# Fitting a nanobody to the helices of a TetR family regulator

An isoleucine sits at the heart of this site, a branched hydrocarbon side chain on a helical surface shared with small alanines and polar glutamines. It belongs to the target, a TetR family transcriptional regulator from Marinobacter mobilis. All structures and binding outcomes described here come from computation, not measurement.

Target sequence: MLIEQANQDLTARIIAEASTDNGLHQRIEEGIRAYFAWGSEMGPVAYGIYREGFDEKSPAWRYRQQTISAVITIIRQQLNVLGFRHVSCLSIETLVGWIESAGATLFRHYPVAADTVEEQRELTTQMVKVMLDVVLEKN

Starting nanobody: DVQLQASGGGSVQAGGSLRLSCVASQNILSFLYMGWYRQVPGSQRERVALIYLSSANYAGSVEGRFTISRDNAKNSIYLQMNNLKPEDSAVYYCRALDEDDYWGQGTQVTVSS

Predicted starting complex, target first:
């Protein structure tokens, strides 16, 4: 229940940023910012989410999968509108996996210093922008 | 094919209320989210409200005055608009999203002083 609500809150925050009129890069940047803000606000709840979310027998695994699926859907829809329908599912899943791994590196261990969170957020944003440029140019 | 039919628009004086309805041609639980947008001629569409599961998000200009809701049994979402102002005048569109983006035809709201 607590883990379910935390995952639904993350998804709602990402949807709120994705539904704006901003350009693709800004929407992605604001989505990453929302993700890192969510992790900082969850505190020890984030630790539980990252610890239990990889166990297929745990309800946390299903809630994590629902969040990942929603994020992939959002990214695919945004690329479809921009004419990039041919970008592979694997590329989008890899992108989402990078973002998740960046958060897991931080929020698996509570507490985390605010400067460290900001530093990781900035790095993650830059890496995702580079990856997007490669994926979109290749196609 | 997904079809969204918006209705409930009309003319009202400032301070009045209207309720918009949007009926979907399929089970609305299949969408990731739904929402209401509005457009004044010559401007881009702007988000008014969205609903995802039990969460709602509102534009700052309508927060506290507008309420989005969902009735799964009727495959519908609604927008309750209270304390309407002339600047709320626009065509209101409902939107539904899965891997594709679906828009209704819109319903006109006109608020006079």
């Amino acid at each position: 229940m607590l883990i379910e609500q935390a995952n639904q809150d993350l998804t709602a925050r990402i949807i709120a940023e994705a539904s704006t009129d901003n350009g693709l890069h800004q929407r992605i940047e604001e989505g990453i910012r929302a993700y890192f803000a969510w992790g900082s606000e969850m505190g020890p709840v984030a630790y539980g989410i990252y610890r239990e979310g990889f166990d297929e027998k745990s309800p946390a695994w299903r809630y994590r999968q629902q969040t990942i699926s929603a994020v992939i859907t959002i990214i695919r829809q945004q690329l479809n509108v921009l004419g990039f329908r041919h970008v592979s599912c694997l590329s989008i899943e890899t992108l989402v996996g990078w973002i998740e791994s960046a958060g897991a590196t931080l929020f698996r261990h509570y507490p985390v210093a605010a400067d460290t969170v900001e530093e990781q957020r900035e790095l993650t944003t830059q890496m995702v922008k580079v990856m997007l440029d490669v994926v979109l140019e290749k196609n | 094919d997904v079809q969204l039919q918006a209705s409930g628009g009309g003319s009202v004086q400032a301070g009045g209320s209207l309720r918009l309805s949007c009926v979907a041609s399929q089970n609305i639980l299949s969408f990731l989210y739904m929402g209401w947008y509005r457009q004044v001629p010559g401007s881009q569409r702007e988000r008014v409200a969205l609903i995802y599961l039990s969460s709602a998000n509102y534009a700052g200009s309508v927060e506290g005055r507008f309420t989005i809701s969902r009735d799964n049994a009727k495959n519908s979402i609604y927008l309750q608009m209270n304390n309407l102002k002339p600047e709320d005048s626009a065509v209101y569109y409902c939107r539904a999203l899965d891997e594709d983006d679906y828009w209704g035809q819109g319903t006109q709201v006109t608020v006079s002083s």

Residues are numbered sequentially along each chain, not by an antibody scheme. In the starting model, the binder's Leu32 and Tyr33 in the CDR1 loop, and Leu50 and Tyr52 in CDR2, gather around the target's Ile15. CDR3 reaches toward the target's Gln77. Each variant is made from, and compared with, the best design so far, called the parent.

## Leucine 50 to proline

Problem: What happens when leucine 50, in the binder's CDR2, is changed to proline?

Solution: Predicted binding is far weaker, and the parent stays. Leu50 rests against the target's Ile15 and Ala16, whereas the proline variant has no reliable placement. Proline reaches less far and lacks a backbone NH, so it may both uncover this hydrophobic patch and disturb the nanobody's backbone.

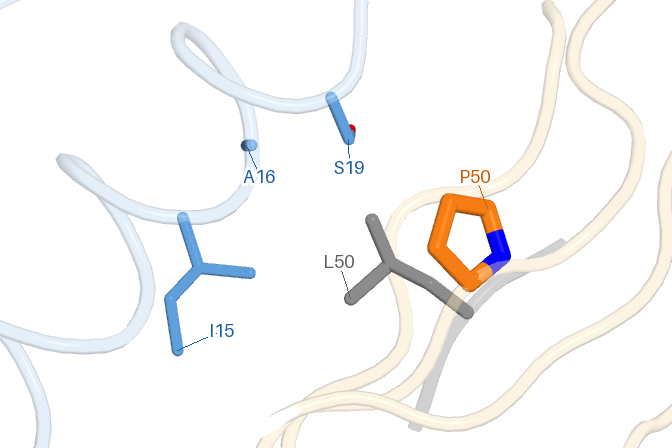
Leucine 50 to proline, overlaid on the parent's pose, with the old side chain gray, the new one orange, and target Ile15, Ala16 and Ser19 blue. These views use one predicted model apiece and draw its polar contacts as dashes; the text goes by what most predictions agree on, which may be fewer bonds.

## Leucine 53 to lysine

Problem: How does the design respond to swapping CDR2's leucine 53 for lysine?

Solution: It ranks better and becomes the parent. Lys53 lies against the target's Gln8, as leucine did, and binder residues Tyr52, Ser54 and Ser55 now meet Gln8 too, Ser54 through a backbone hydrogen bond. Meanwhile, the binder's Leu32 loses contact with target Ile15, and its Tyr33 and Tyr37 with target Ser19. A flexible chain with a charged tip plausibly suits the polar glutamine and lets the loop settle around it.

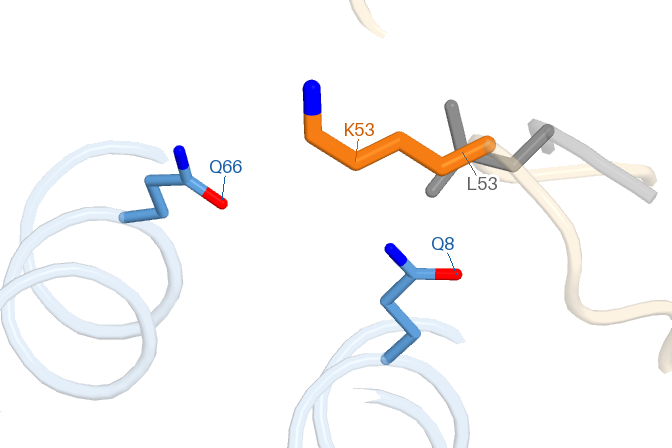
Leucine 53 to lysine, with target Gln8 and Gln66.

## Leucine 50 to tyrosine

Problem: What does changing the binder's leucine 50 to tyrosine do?

Solution: The swap is predicted to impair binding severely and is dropped. The parent's Leu50 touches target Ala12, Ile15 and Ala16, but with tyrosine no dependable complex emerges. Alanines let a partner approach the helix closely, probably leaving too little room for an aromatic ring.

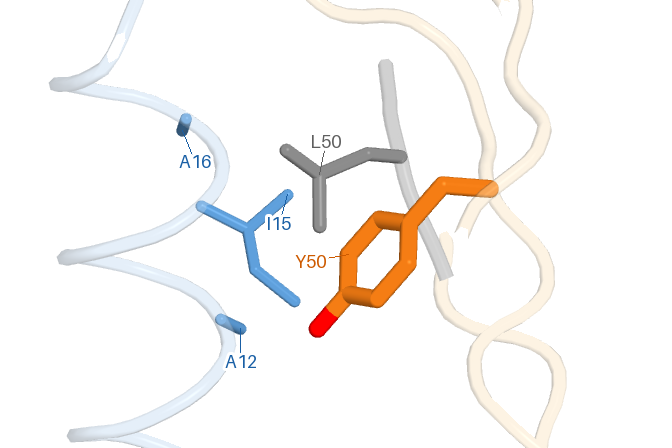
Leucine 50 to tyrosine, with target Ala12, Ile15 and Ala16.

## Tyrosine 33 to phenylalanine

Problem: In CDR1, what is the effect of turning tyrosine 33 into phenylalanine?

Solution: Predicted binding is stronger, so Phe33 is carried forward. Tyrosine touched the target's Ile15 and Ile74, and phenylalanine keeps only Ile15. The contacts alone do not explain the gain, though removing a hydroxyl may spare the cost of burying a polar group beside hydrocarbon.

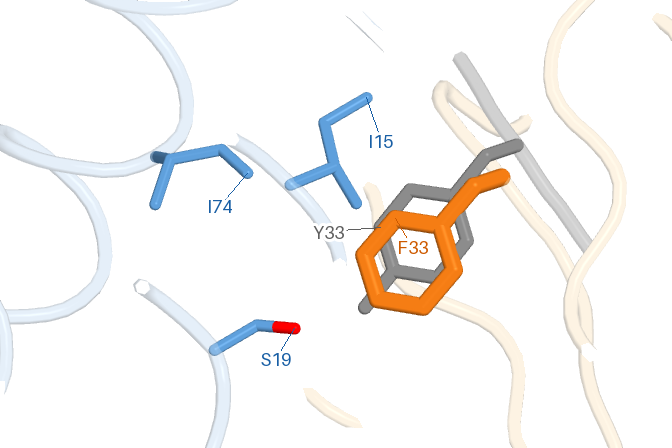
Tyrosine 33 to phenylalanine, with target Ile15, Ser19 and Ile74.

## Tyrosine 52 to threonine

Problem: How does the binder fare with CDR2's tyrosine 52 changed to threonine?

Solution: This variant ranks far worse and is set aside. Tyr52 spreads across the target's Gln8, Thr11, Ala12 and Ile15 and reaches Ala70. With threonine the binding arrangement becomes uncertain, presumably because a short side chain cannot span that surface.

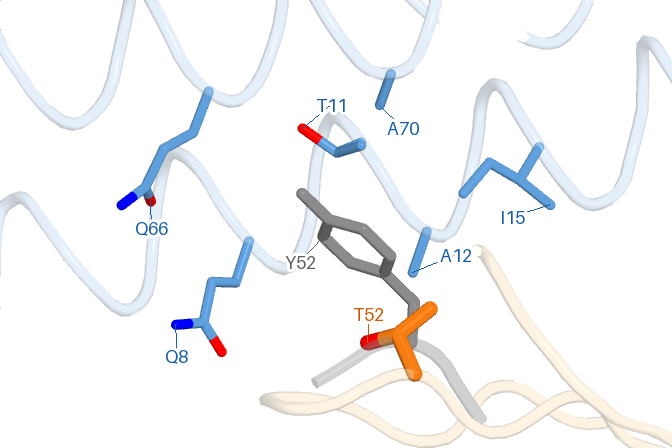
Tyrosine 52 to threonine, overlaid on the parent's pose, with target Gln8, Thr11, Ala12, Ile15, Gln66 and Ala70.

## Aspartate 101 to phenylalanine

Problem: What follows from swapping aspartate 101, in CDR3, for phenylalanine?

Solution: Predicted binding is much weaker, and aspartate stays. Asp101 only grazes the target's Gln77, yet the variant cannot be placed with confidence. So faint a contact hardly accounts for this. A large hydrophobic ring may be unwelcome at this polar edge, or may reshape the loop.

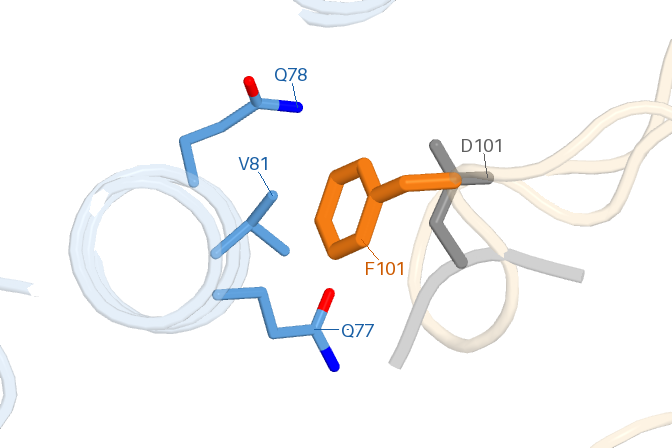
Aspartate 101 to phenylalanine, with target Gln77, Gln78 and Val81.

## Tyrosine 52 to serine

Problem: What if the binder's tyrosine 52 becomes serine?

Solution: The design ranks far below the parent and is discarded. Tyrosine's broad contact with the target, from Gln8 to Ile15 and across to Ala70, gives way to an unreliable model. Serine, like threonine, offers a hydroxyl without a ring, suggesting that a hydroxyl alone is not enough.

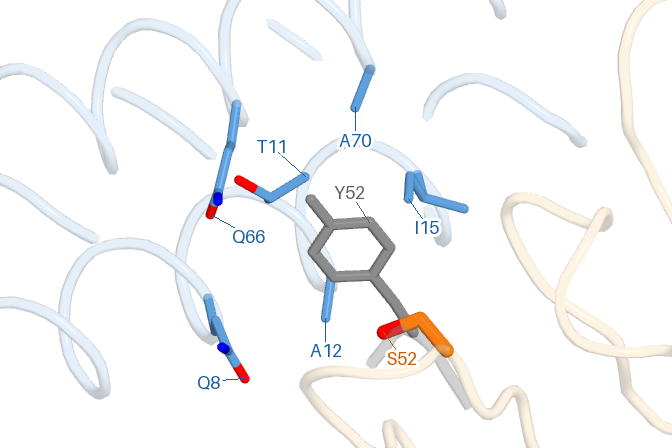
Tyrosine 52 to serine, overlaid on the parent's pose, with target Gln8, Thr11, Ala12, Ile15, Gln66 and Ala70.

## Lysine 53 to tyrosine

Problem: How does changing CDR2's lysine 53 to tyrosine affect the design?

Solution: It is predicted to impair binding, so lysine remains. Tyr53 keeps the contact with target Gln8 and adds Gln66, showing that touching more residues need not help. Since lysine outranks both leucine and tyrosine, flexibility or charge seems to matter more here than hydrophobic surface.

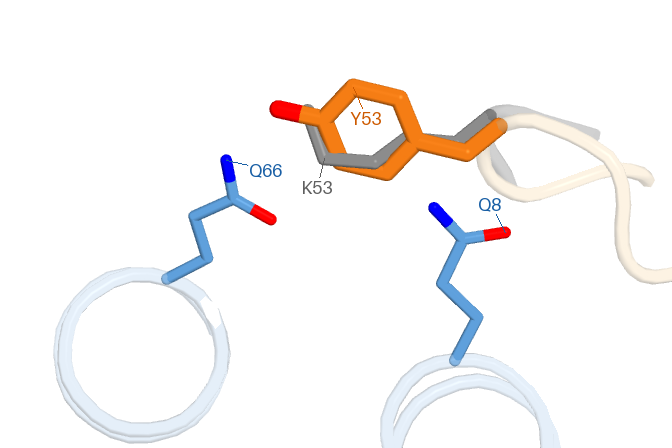
Lysine 53 to tyrosine, with target Gln8 and Gln66.

## Tyrosine 52 to asparagine

Problem: What comes of replacing the binder's tyrosine 52 with asparagine?

Solution: Predicted binding is far weaker, and Tyr52 is retained. Where the ring covered the target's Ile15 and its neighbors, asparagine yields no trustworthy fit. Threonine, serine and asparagine are all smaller and polar, which points to a need for a broad, largely nonpolar face.

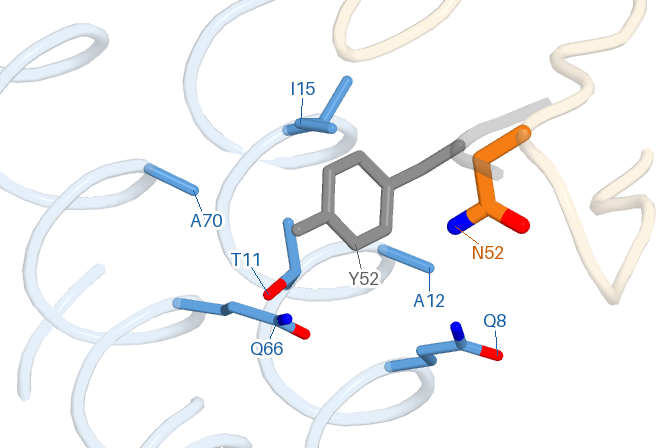
Tyrosine 52 to asparagine, with target Gln8, Thr11, Ala12, Ile15, Gln66 and Ala70.

## Aspartate 101 to leucine

Problem: Where does swapping CDR3's aspartate 101 for leucine leave the design?

Solution: It ranks much worse, and the parent is unchanged. Leu101 presses against the target's Gln77, which aspartate merely brushed. The binder's Tyr37 gains a hydrogen bond to target Ser19, and its Leu97 gains contact with target Ile74 as its Leu32 loses it. These shifts do not readily explain so large a drop, but a hydrophobic residue again appears ill suited to position 101.

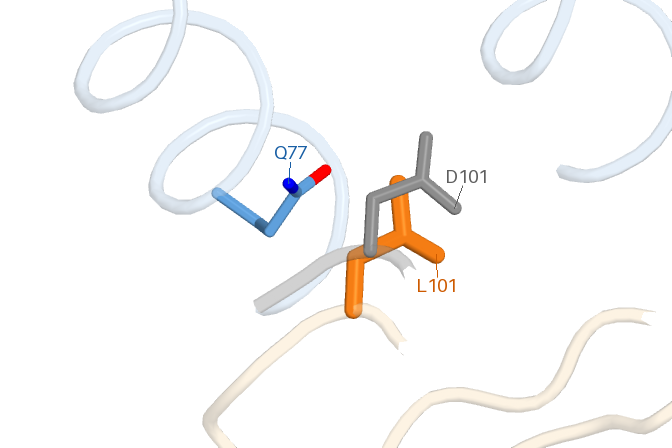
Aspartate 101 to leucine, with target Gln77.

## Serine 54 to asparagine

Problem: What is the result of changing serine 54, in CDR2, to asparagine?

Solution: The swap is predicted to improve binding and joins the parent. Ser54 hydrogen-bonded to the target's Gln8 through both backbone and side chain, while Asn54 keeps only the backbone bond. The gain is therefore not evident from the contacts. Asparagine is common in tight turns and may favor the loop shape that presents this bond.

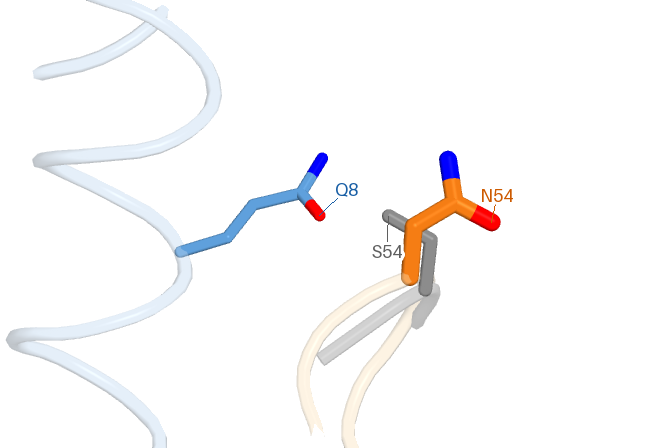
Serine 54 to asparagine, with target Gln8.

## Leucine 32 to lysine

Problem: How does CDR1 respond when leucine 32 becomes lysine?

Solution: Predicted binding is far weaker, so leucine stays. Leu32 nestles among the target's Ile15, Ala70, Thr73 and Ile74, whereas the lysine variant has no convincing position on the target. The swap that helped beside a glutamine probably forces a charge into a mostly nonpolar patch here.

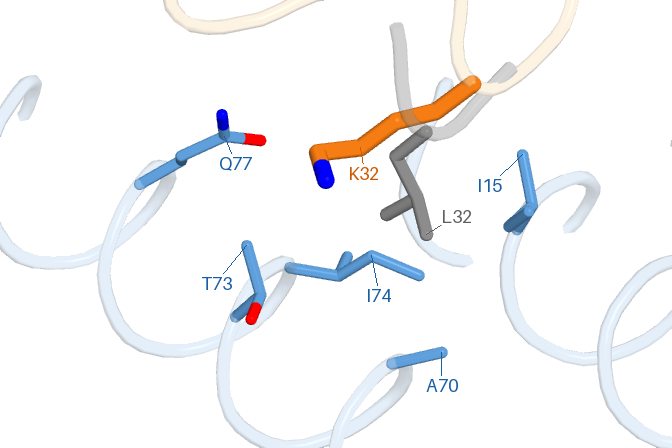
Leucine 32 to lysine, with target Ile15, Ala70, Thr73, Ile74 and Gln77.

## Asparagine 57 to leucine and arginine 95 to tyrosine

Problem: What happens when CDR2's asparagine 57 becomes leucine and CDR3's arginine 95 becomes tyrosine?

Solution: The pair ranks far worse, and neither swap is kept. In the parent, Asn57 touches the target's Ala12, while Arg95 lies against target Ser19 and hydrogen-bonds to its backbone. The variant's placement is uncertain. Losing arginine's long reach to that backbone could matter, but either swap, or both, may be responsible.

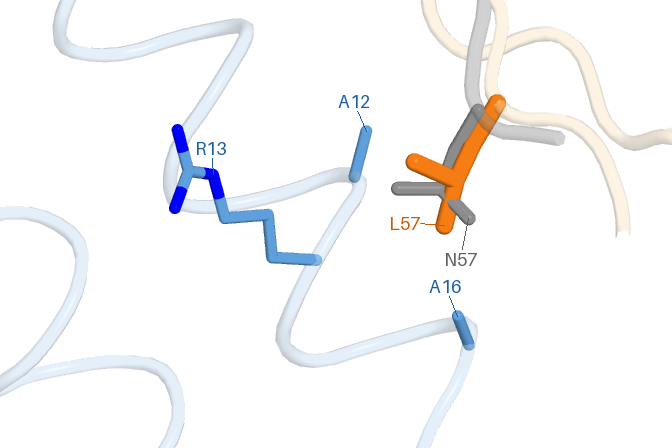
Asparagine 57 to leucine, with target Ala12, Arg13 and Ala16.

## Serine 55 to alanine and leucine 97 to valine

Problem: What is the effect of changing CDR2's serine 55 to alanine together with CDR3's leucine 97 to valine?

Solution: Predicted binding is stronger, and both swaps enter the parent. Ala55 sits against the target's Gln8 as serine did, without the hydroxyl. Val97 only skims target Ile74 and Gln77, which leucine contacted more fully. The contacts offer no clear reason for the gain, and neither swap can be credited alone.

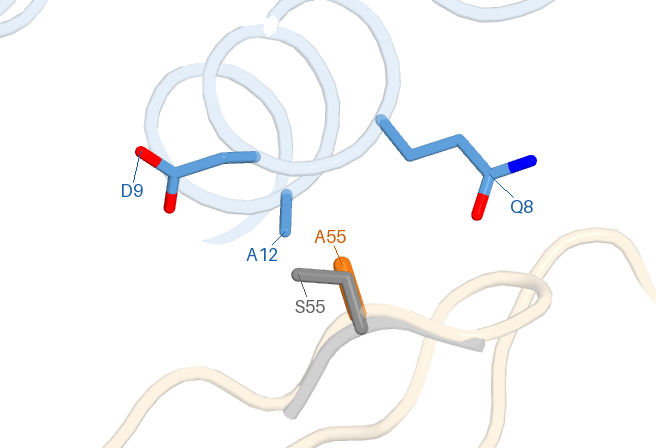
Serine 55 to alanine, with target Gln8, Asp9 and Ala12.

## Aspartate 101 to glycine

Problem: How does the design fare with CDR3's aspartate 101 changed to glycine?

Solution: It ranks worse, and Asp101 is kept. Aspartate lightly touches the target's Gln77 and Gln78, while glycine brushes only Gln77, and the binder's Glu99 gains a backbone hydrogen bond to that residue. Aspartate has outranked both hydrophobic replacements and glycine, so it may contribute through charge, solvation or loop shape more than through direct contact.

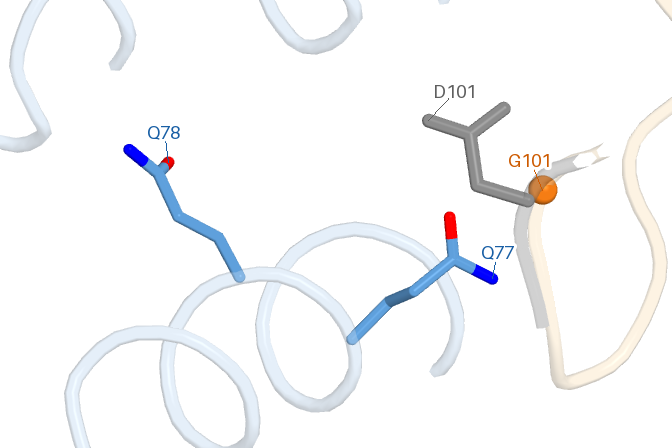
Aspartate 101 to glycine, with target Gln77 and Gln78.

## The resulting design

The best design carries tyrosine 33 to phenylalanine, leucine 53 to lysine, serine 54 to asparagine, serine 55 to alanine and leucine 97 to valine. It ranks far better than the starting nanobody, and its interface is predicted with confidence.

Final sequence: DVQLQASGGGSVQAGGSLRLSCVASQNILSFLFMGWYRQVPGSQRERVALIYKNAANYAGSVEGRFTISRDNAKNSIYLQMNNLKPEDSAVYYCRAVDEDDYWGQGTQVTVSS

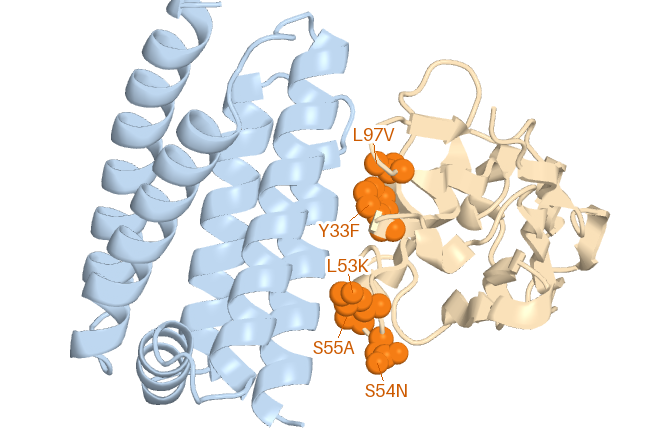
The whole final complex, with the target pale blue, the binder pale orange, and side chains that differ from the start as orange spheres.

## What this target wants from a binder

The predictions favor hydrophobic cover on and around the target's Ile15. The binder supplies it with Leu32 against target Ile15, Ala70, Thr73 and Ile74, Phe33 against Ile15 and Ser19, and Leu50 against Ala12 and Ala16. The broad ring of the binder's Tyr52 spans the target from Gln8 to Ala70.

Around the target's Gln8, they favor a flexible, charged binder residue, Lys53, and a backbone hydrogen bond from Asn54. Ala55 and Val97 are supported only as a pair. The binder's Arg95 hydrogen-bonds to the backbone of target Ser19, though its value is not tested alone, and aspartate is the preferred residue tried at binder position 101.

In the binder, the predictions argue against lysine at 32, proline or tyrosine at 50, small polar residues at 52, tyrosine at 53, and hydrophobic residues or glycine at 101.